# Design review: a minibinder for a Brevundimonas aveniformis glyoxalase superfamily protein

The target is a glyoxalase superfamily protein from Brevundimonas aveniformis, or possibly one domain of it.

Target sequence: MTDWYARPIFAVADVPVALAYYVDRLGFTCDWSFDEAGVTFVAQVSRAGCEIILGSQWPDRNGQSTLFVSLDLPVLEALRDELETRKVDIEAGWWGYDLMIVADPDGNRLYFPYPNAEVVEAS

Its site lies mostly on strands and mixes aromatic and acidic side chains. The binder has 94 residues.

Starting design: GKKKLEYTFTRTEKDENGEIEIQLKIFMDENGRAKITRTRKPPKGKLREDVLTAKDDDGEVREFPIPGYDFSSPESIPYYYDEAKKIYDELAAQ

At the start, the binder's third strand forms backbone hydrogen bonds with target D31, S33 and D35, while its first helix lies against target W32, F34 and I53. All structures and binding outcomes here come from computation, and none has been measured. Mutations always refer to the binder, and each mutant is built on the best design so far.

## 1. I77->K

Against the starting design, I77->K likely loses on binding by a wide margin. The helix isoleucine rests on target W32 and F34, whereas the lysine mutant cannot be placed reliably on the target. A charge is probably poorly tolerated on this aromatic patch, and I77 stays.

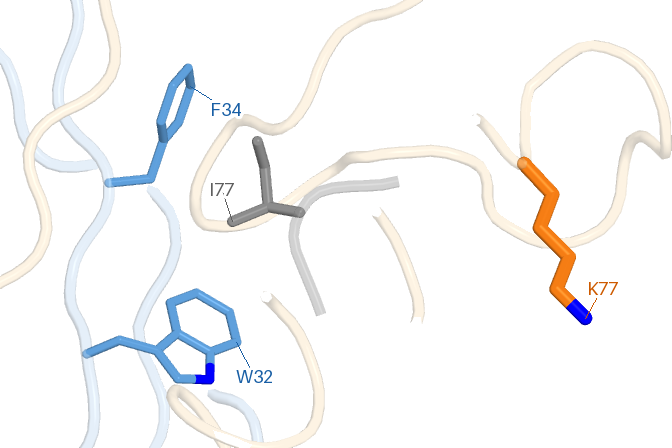
I77->K laid onto the earlier pose, with the old side chain gray, the new one orange, and target W32 and F34 blue. The close-ups each come from a single predicted structure, whose polar contacts are dashed; the discussion ignores those that don't recur across predictions.

## 2. R33->T + Y81->L

Where R33->T + Y81->L is made, predicted affinity slips, and the pair is dropped. On the third strand, binder R33 lies against target T29 and D31; threonine instead hydrogen-bonds to the backbone of target C30. In the helix, leucine keeps tyrosine's contact with target W32. Smaller side chains may cover the site less well, despite new contacts from binder A34 and T37.

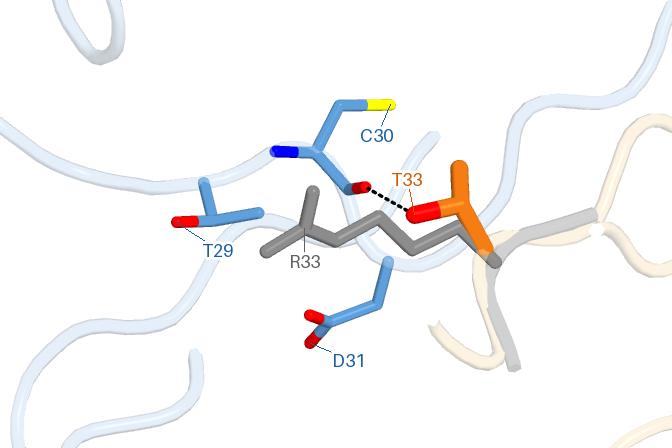
R33->T beside target T29, C30 and D31.

## 3. L24->Y + I36->M

L24->Y + I36->M is predicted to render the binder far less potent at binding the target. Binder L24, on the second strand, touches target F34, and binder I36, on the third, touches target W32 and F34. The mutant has no dependable pose and is discarded. Either replacement could crowd the aromatic rings.

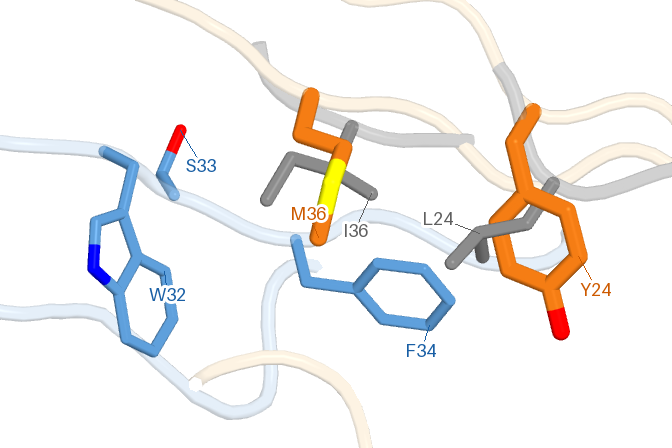
L24->Y + I36->M near target W32, S33 and F34.

## 4. I36->W + P74->Y

Against the best design so far, I36->W + P74->Y likely loses heavily on binding. Binder I36 pairs its backbone with target S33 and D35, and the loop proline meets target F41 and Q57. No trustworthy pose emerges with the bulkier rings, perhaps for lack of room. Neither mutation is kept.

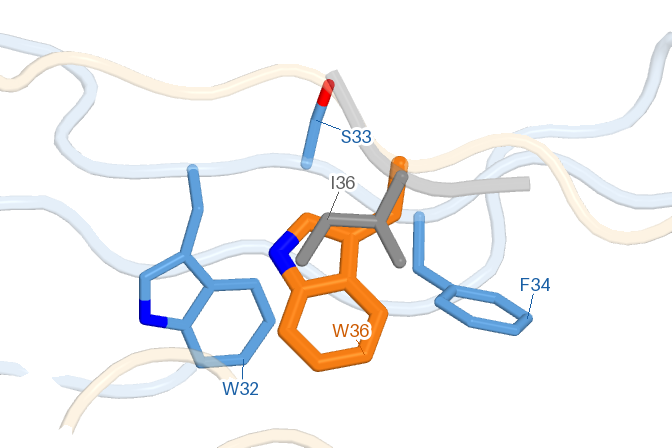
I36->W with target W32, S33 and F34.

## 5. Y69->H

With Y69->H, the binder's predicted affinity climbs, and this mutant becomes the best design so far. Neither residue at this loop position touches the target consistently. Binder P74 gains contact with target F34, so the loop may settle differently, though any effect appears indirect.

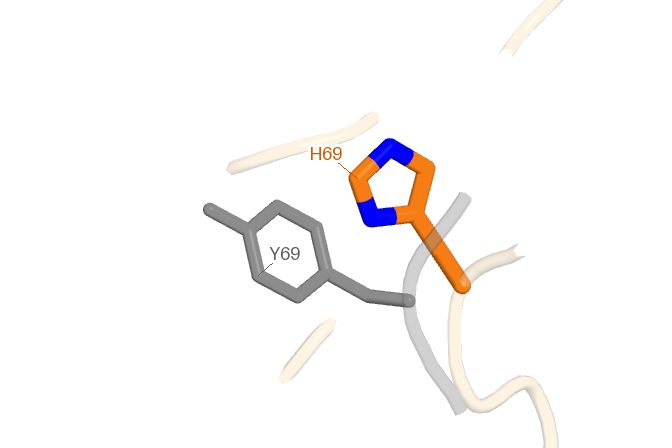
Y69->H, with no target residue close enough to draw.

## 6. Y7->L + Y80->I

Y7->L + Y80->I is expected to make the binder more potent at binding, and both mutations are carried forward with H69. These positions, in the first strand and the helix, lack stable target contacts before and after. Binder T37 now touches and hydrogen-bonds to target D35, while binder P74 leaves target F34. Altered packing within the binder might seat the third strand better.

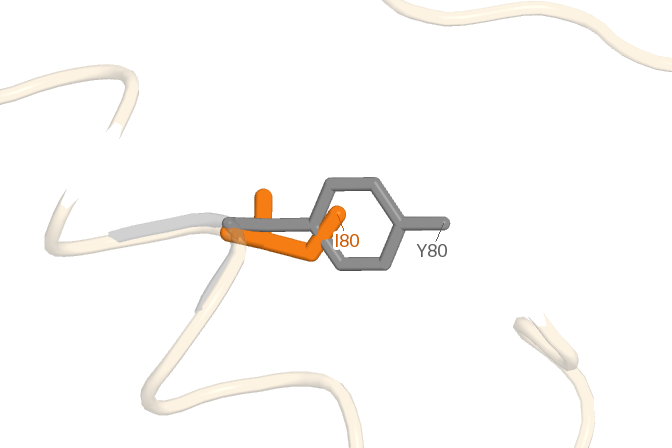
Y80->I, with no target residue near enough to show.

## 7. L24->E + R38->Y

Against the best design so far, L24->E + R38->Y likely binds far more weakly and is rejected. Glutamate gives up leucine's marginal contact with target F34. On the third strand, tyrosine keeps contact with that ring and the backbone bond to target D35, but forfeits arginine's salt bridge to target E36. Binder R40 also loses its bridge there, and binder T37 its hydrogen bond. Poorer charge pairing is a plausible cause.

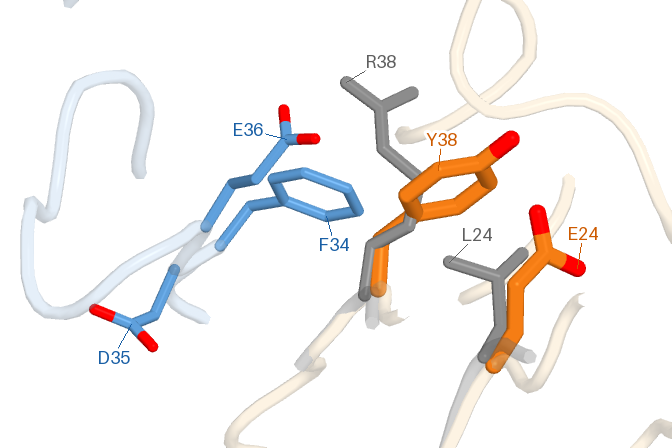
L24->E + R38->Y near target F34, D35 and E36.

## 8. R33->N + G45->A

Where R33->N + G45->A is made, modelled affinity falls, so neither is retained. Asparagine still reaches target D31 but not T29, and the binder's loop position 45 has no lasting contact either way. Binder K35 gains a salt bridge to target D35 as binder T37 stops packing there. Losing arginine's reach or glycine's flexibility could be responsible.

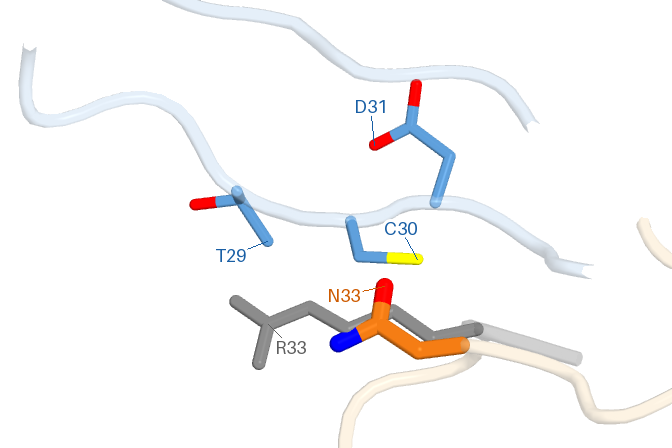
R33->N beside target T29, C30 and D31.

## 9. R33->E + E75->D

R33->E + E75->D renders the binder less potent in predicted binding and is set aside. Binder position 33 trades target T29 and D31 for C30, and the shorter loop aspartate loses a faint contact with target W58. Repulsion between the new glutamate and target D31 may contribute.

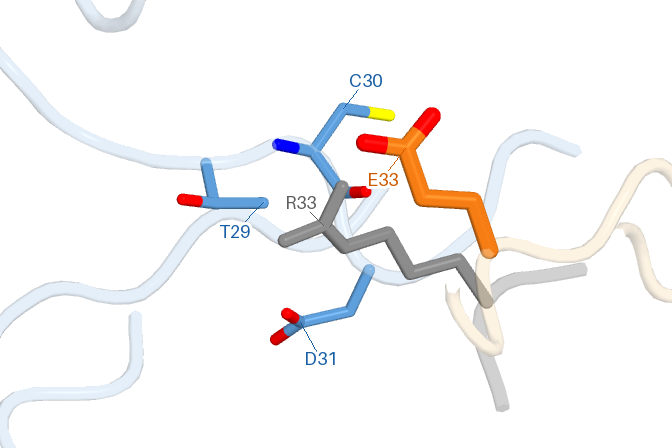
R33->E with target T29, C30 and D31.

## 10. A34->V + Y81->L

Against the best design so far, A34->V + Y81->L likely loses on binding and is not adopted. Valine preserves the third strand's backbone bonds to target D31 and S33 and adds contact with target W32, which binder position 81 still touches. However, binder P78 comes away from target W32 and I53, suggesting that repacking around the tryptophan unsettles the helix.

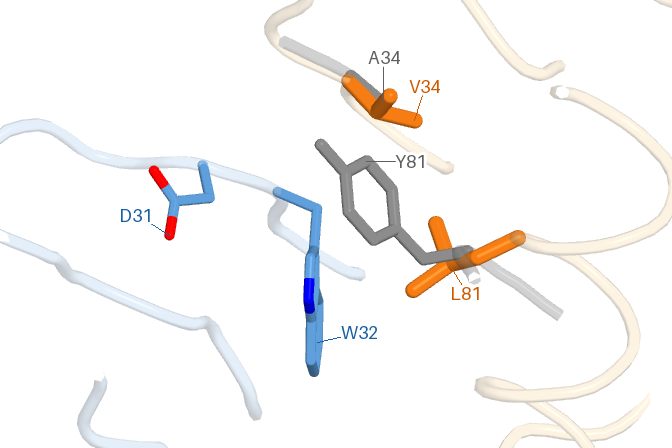
A34->V + Y81->L near target D31 and W32.

## 11. R33->F + E75->F

With R33->F + E75->F, computed affinity drops sharply, and the pair is discarded. Binder F33 spreads over target C30, D31, W32 and S33 but leaves T29, while binder F75 makes fuller contact with target W58 than glutamate does. The added contact may be a poor exchange for a positive charge near target D31.

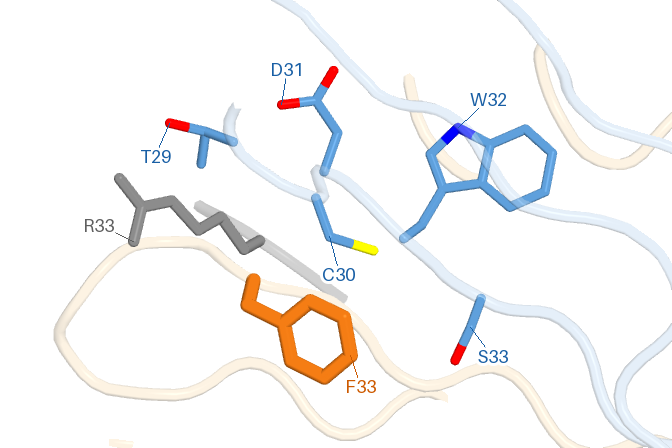
R33->F beside target T29, C30, D31, W32 and S33.

## 12. R33->L + R40->A

R33->L + R40->A is predicted to leave the binder much less potent at binding, so both arginines stay. Leucine touches target C30 in place of T29 and D31, and alanine, further along the third strand, removes a salt bridge to target E36. Binder T37 and R38 also lose their hydrogen bonds to target D35. The arginines may help hold this strand against the acidic site.

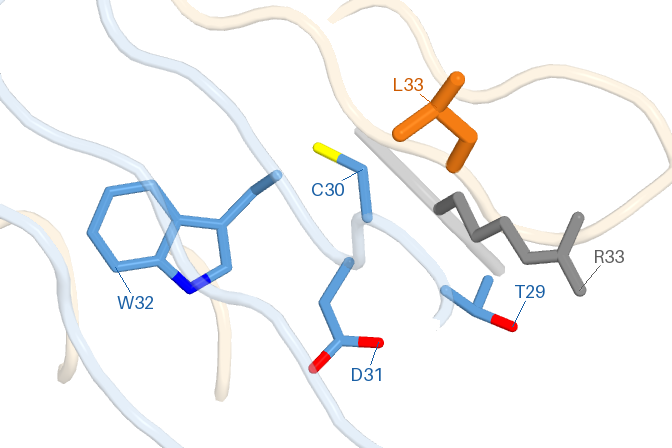
R33->L with target T29, C30, D31 and W32.

## 13. R33->E

Against the best design so far, R33->E alone likely loses on binding and is rejected. Contact again shifts from target T29 and D31 to C30, and binder T37 lets go of target D35. This isolates a preference for arginine over glutamate. Its length and charge probably suit the area around target D31, although no salt bridge is modelled there.

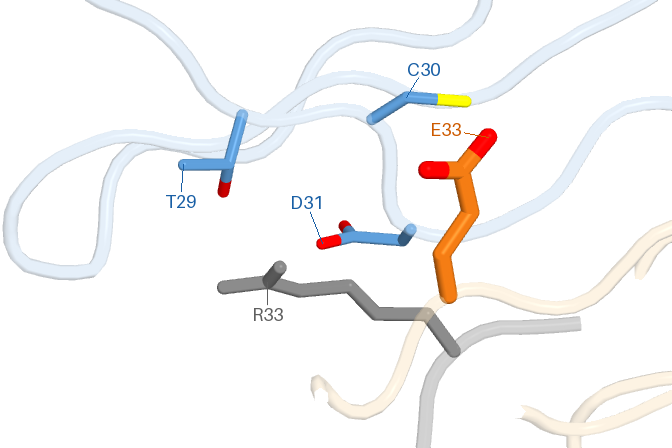
R33->E near target T29, C30 and D31.

## 14. R38->N

Where R38->N is made, expected affinity slips, and arginine is retained. Asparagine keeps the packing against target F34 and E36 and the backbone bond to target D35, but a hydrogen bond replaces the salt bridge to target E36. Binder T37 also loses its hold on target D35. A neutral polar group seems an incomplete substitute for the charge.

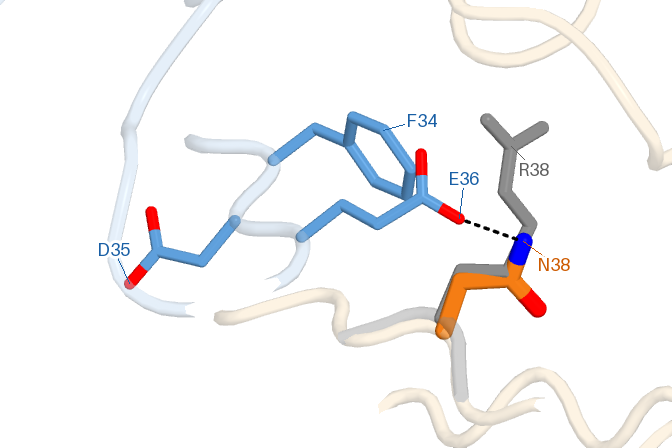
R38->N beside target F34, D35 and E36.

## 15. E13->D + E49->T

E13->D + E49->T is predicted to render the binder more potent at binding, giving a new best design so far. One mutation shortens an acid on the first strand and the other removes a loop charge. Neither position engages the target steadily, so contacts do not explain the gain. A less negative binder might suit this acidic site.

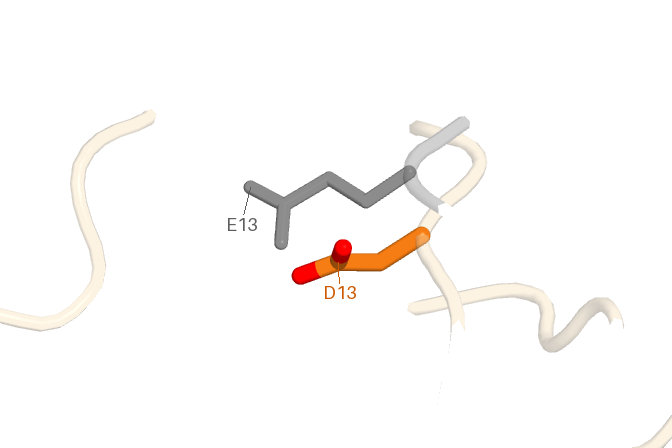
E13->D, with no target residue within drawing range.

## 16. T12->S + E16->K

Against the best design so far, T12->S + E16->K likely ties on binding and is not carried forward. The first-strand and loop positions have no persistent target contact in either form. The tie suggests that making the binder more positive is not enough in itself.

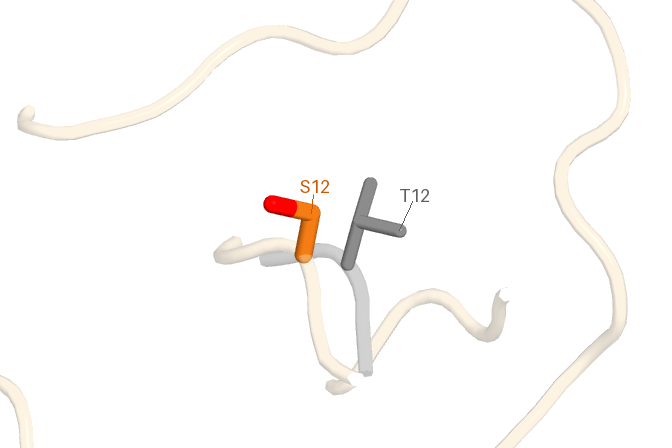
T12->S, with no target residue close enough to appear.

## 17. R11->L

With R11->L, predicted affinity falls steeply, and the mutation is dropped. Neither side chain at this first-strand position holds a target contact. Binder I36 gains contact with target W32 and binder T37 stops packing against target D35, which hardly explains so large a loss. The arginine may support the binder's own fold.

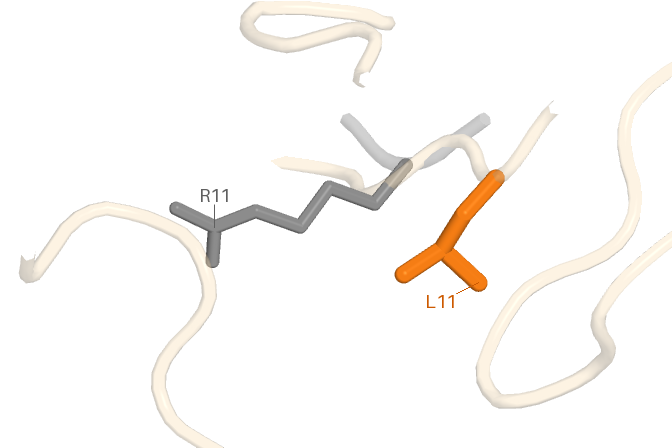
R11->L, with the old binder laid onto the new pose and no target residue near enough to draw.

## 18. P42->D + I66->L

P42->D + I66->L is expected to make the binder less potent at binding, and neither is kept. Both loop positions lack regular target contact before and after, so the interface offers no explanation. Replacing proline could loosen a loop.

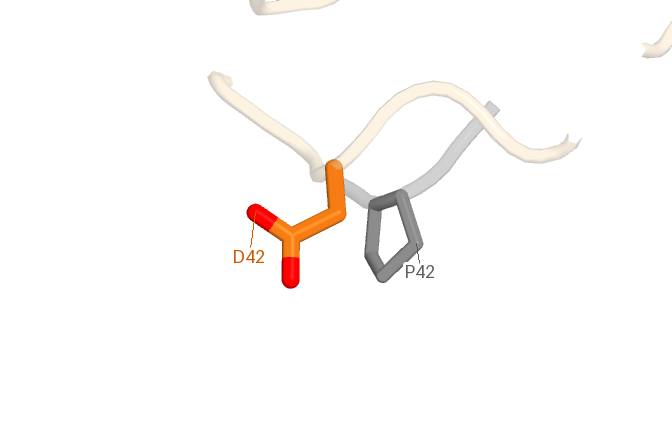
P42->D, with no target residue close enough to show.

## The resulting design and what this target wants

The best design overall is mutant 15, which carries Y7->L + E13->D + E49->T + Y69->H + Y80->I. It is predicted to bind far better than the start, with a confidently modelled interface.

Final design: GKKKLELTFTRTDKDENGEIEIQLKIFMDENGRAKITRTRKPPKGKLRTDVLTAKDDDGEVREFPIPGHDFSSPESIPYIYDEAKKIYDELAAQ

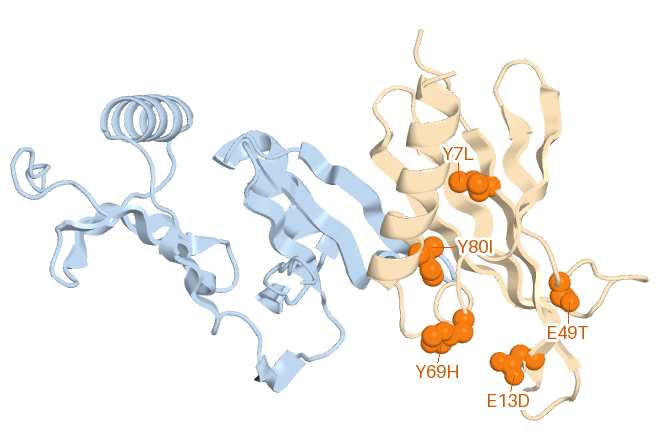
The final complex, with the target pale blue, the binder pale orange and side chains that differ from the start as orange spheres.

The predictions favor a binder strand whose backbone, at A34, I36 and R38, pairs with target D31, S33 and D35. Along it they favor arginine at binder position 33, over target T29 and D31, and at 38, bridging to target E36. Binder R40 also bridges to that acid, and binder T37 hydrogen-bonds to target D35, though neither is tested alone.

Over target W32 and F34, the favored surface is hydrophobic, made of binder L24, I36, I77, P78 and Y81. Binder I77 also reaches target F41 and V42, and the acidic binder D82 pairs with target R7.

The predictions argue against lysine at binder position 77, glutamate at 33 and loss of the charge at 38. Extra bulk at binder positions 24, 34 and 36 looks unpromising too, although that evidence comes only from paired mutations. Positions without steady target contact deserve both exploration and care: every retained mutation lies at one, yet so does binder R11, where the predictions strongly favor keeping arginine over leucine.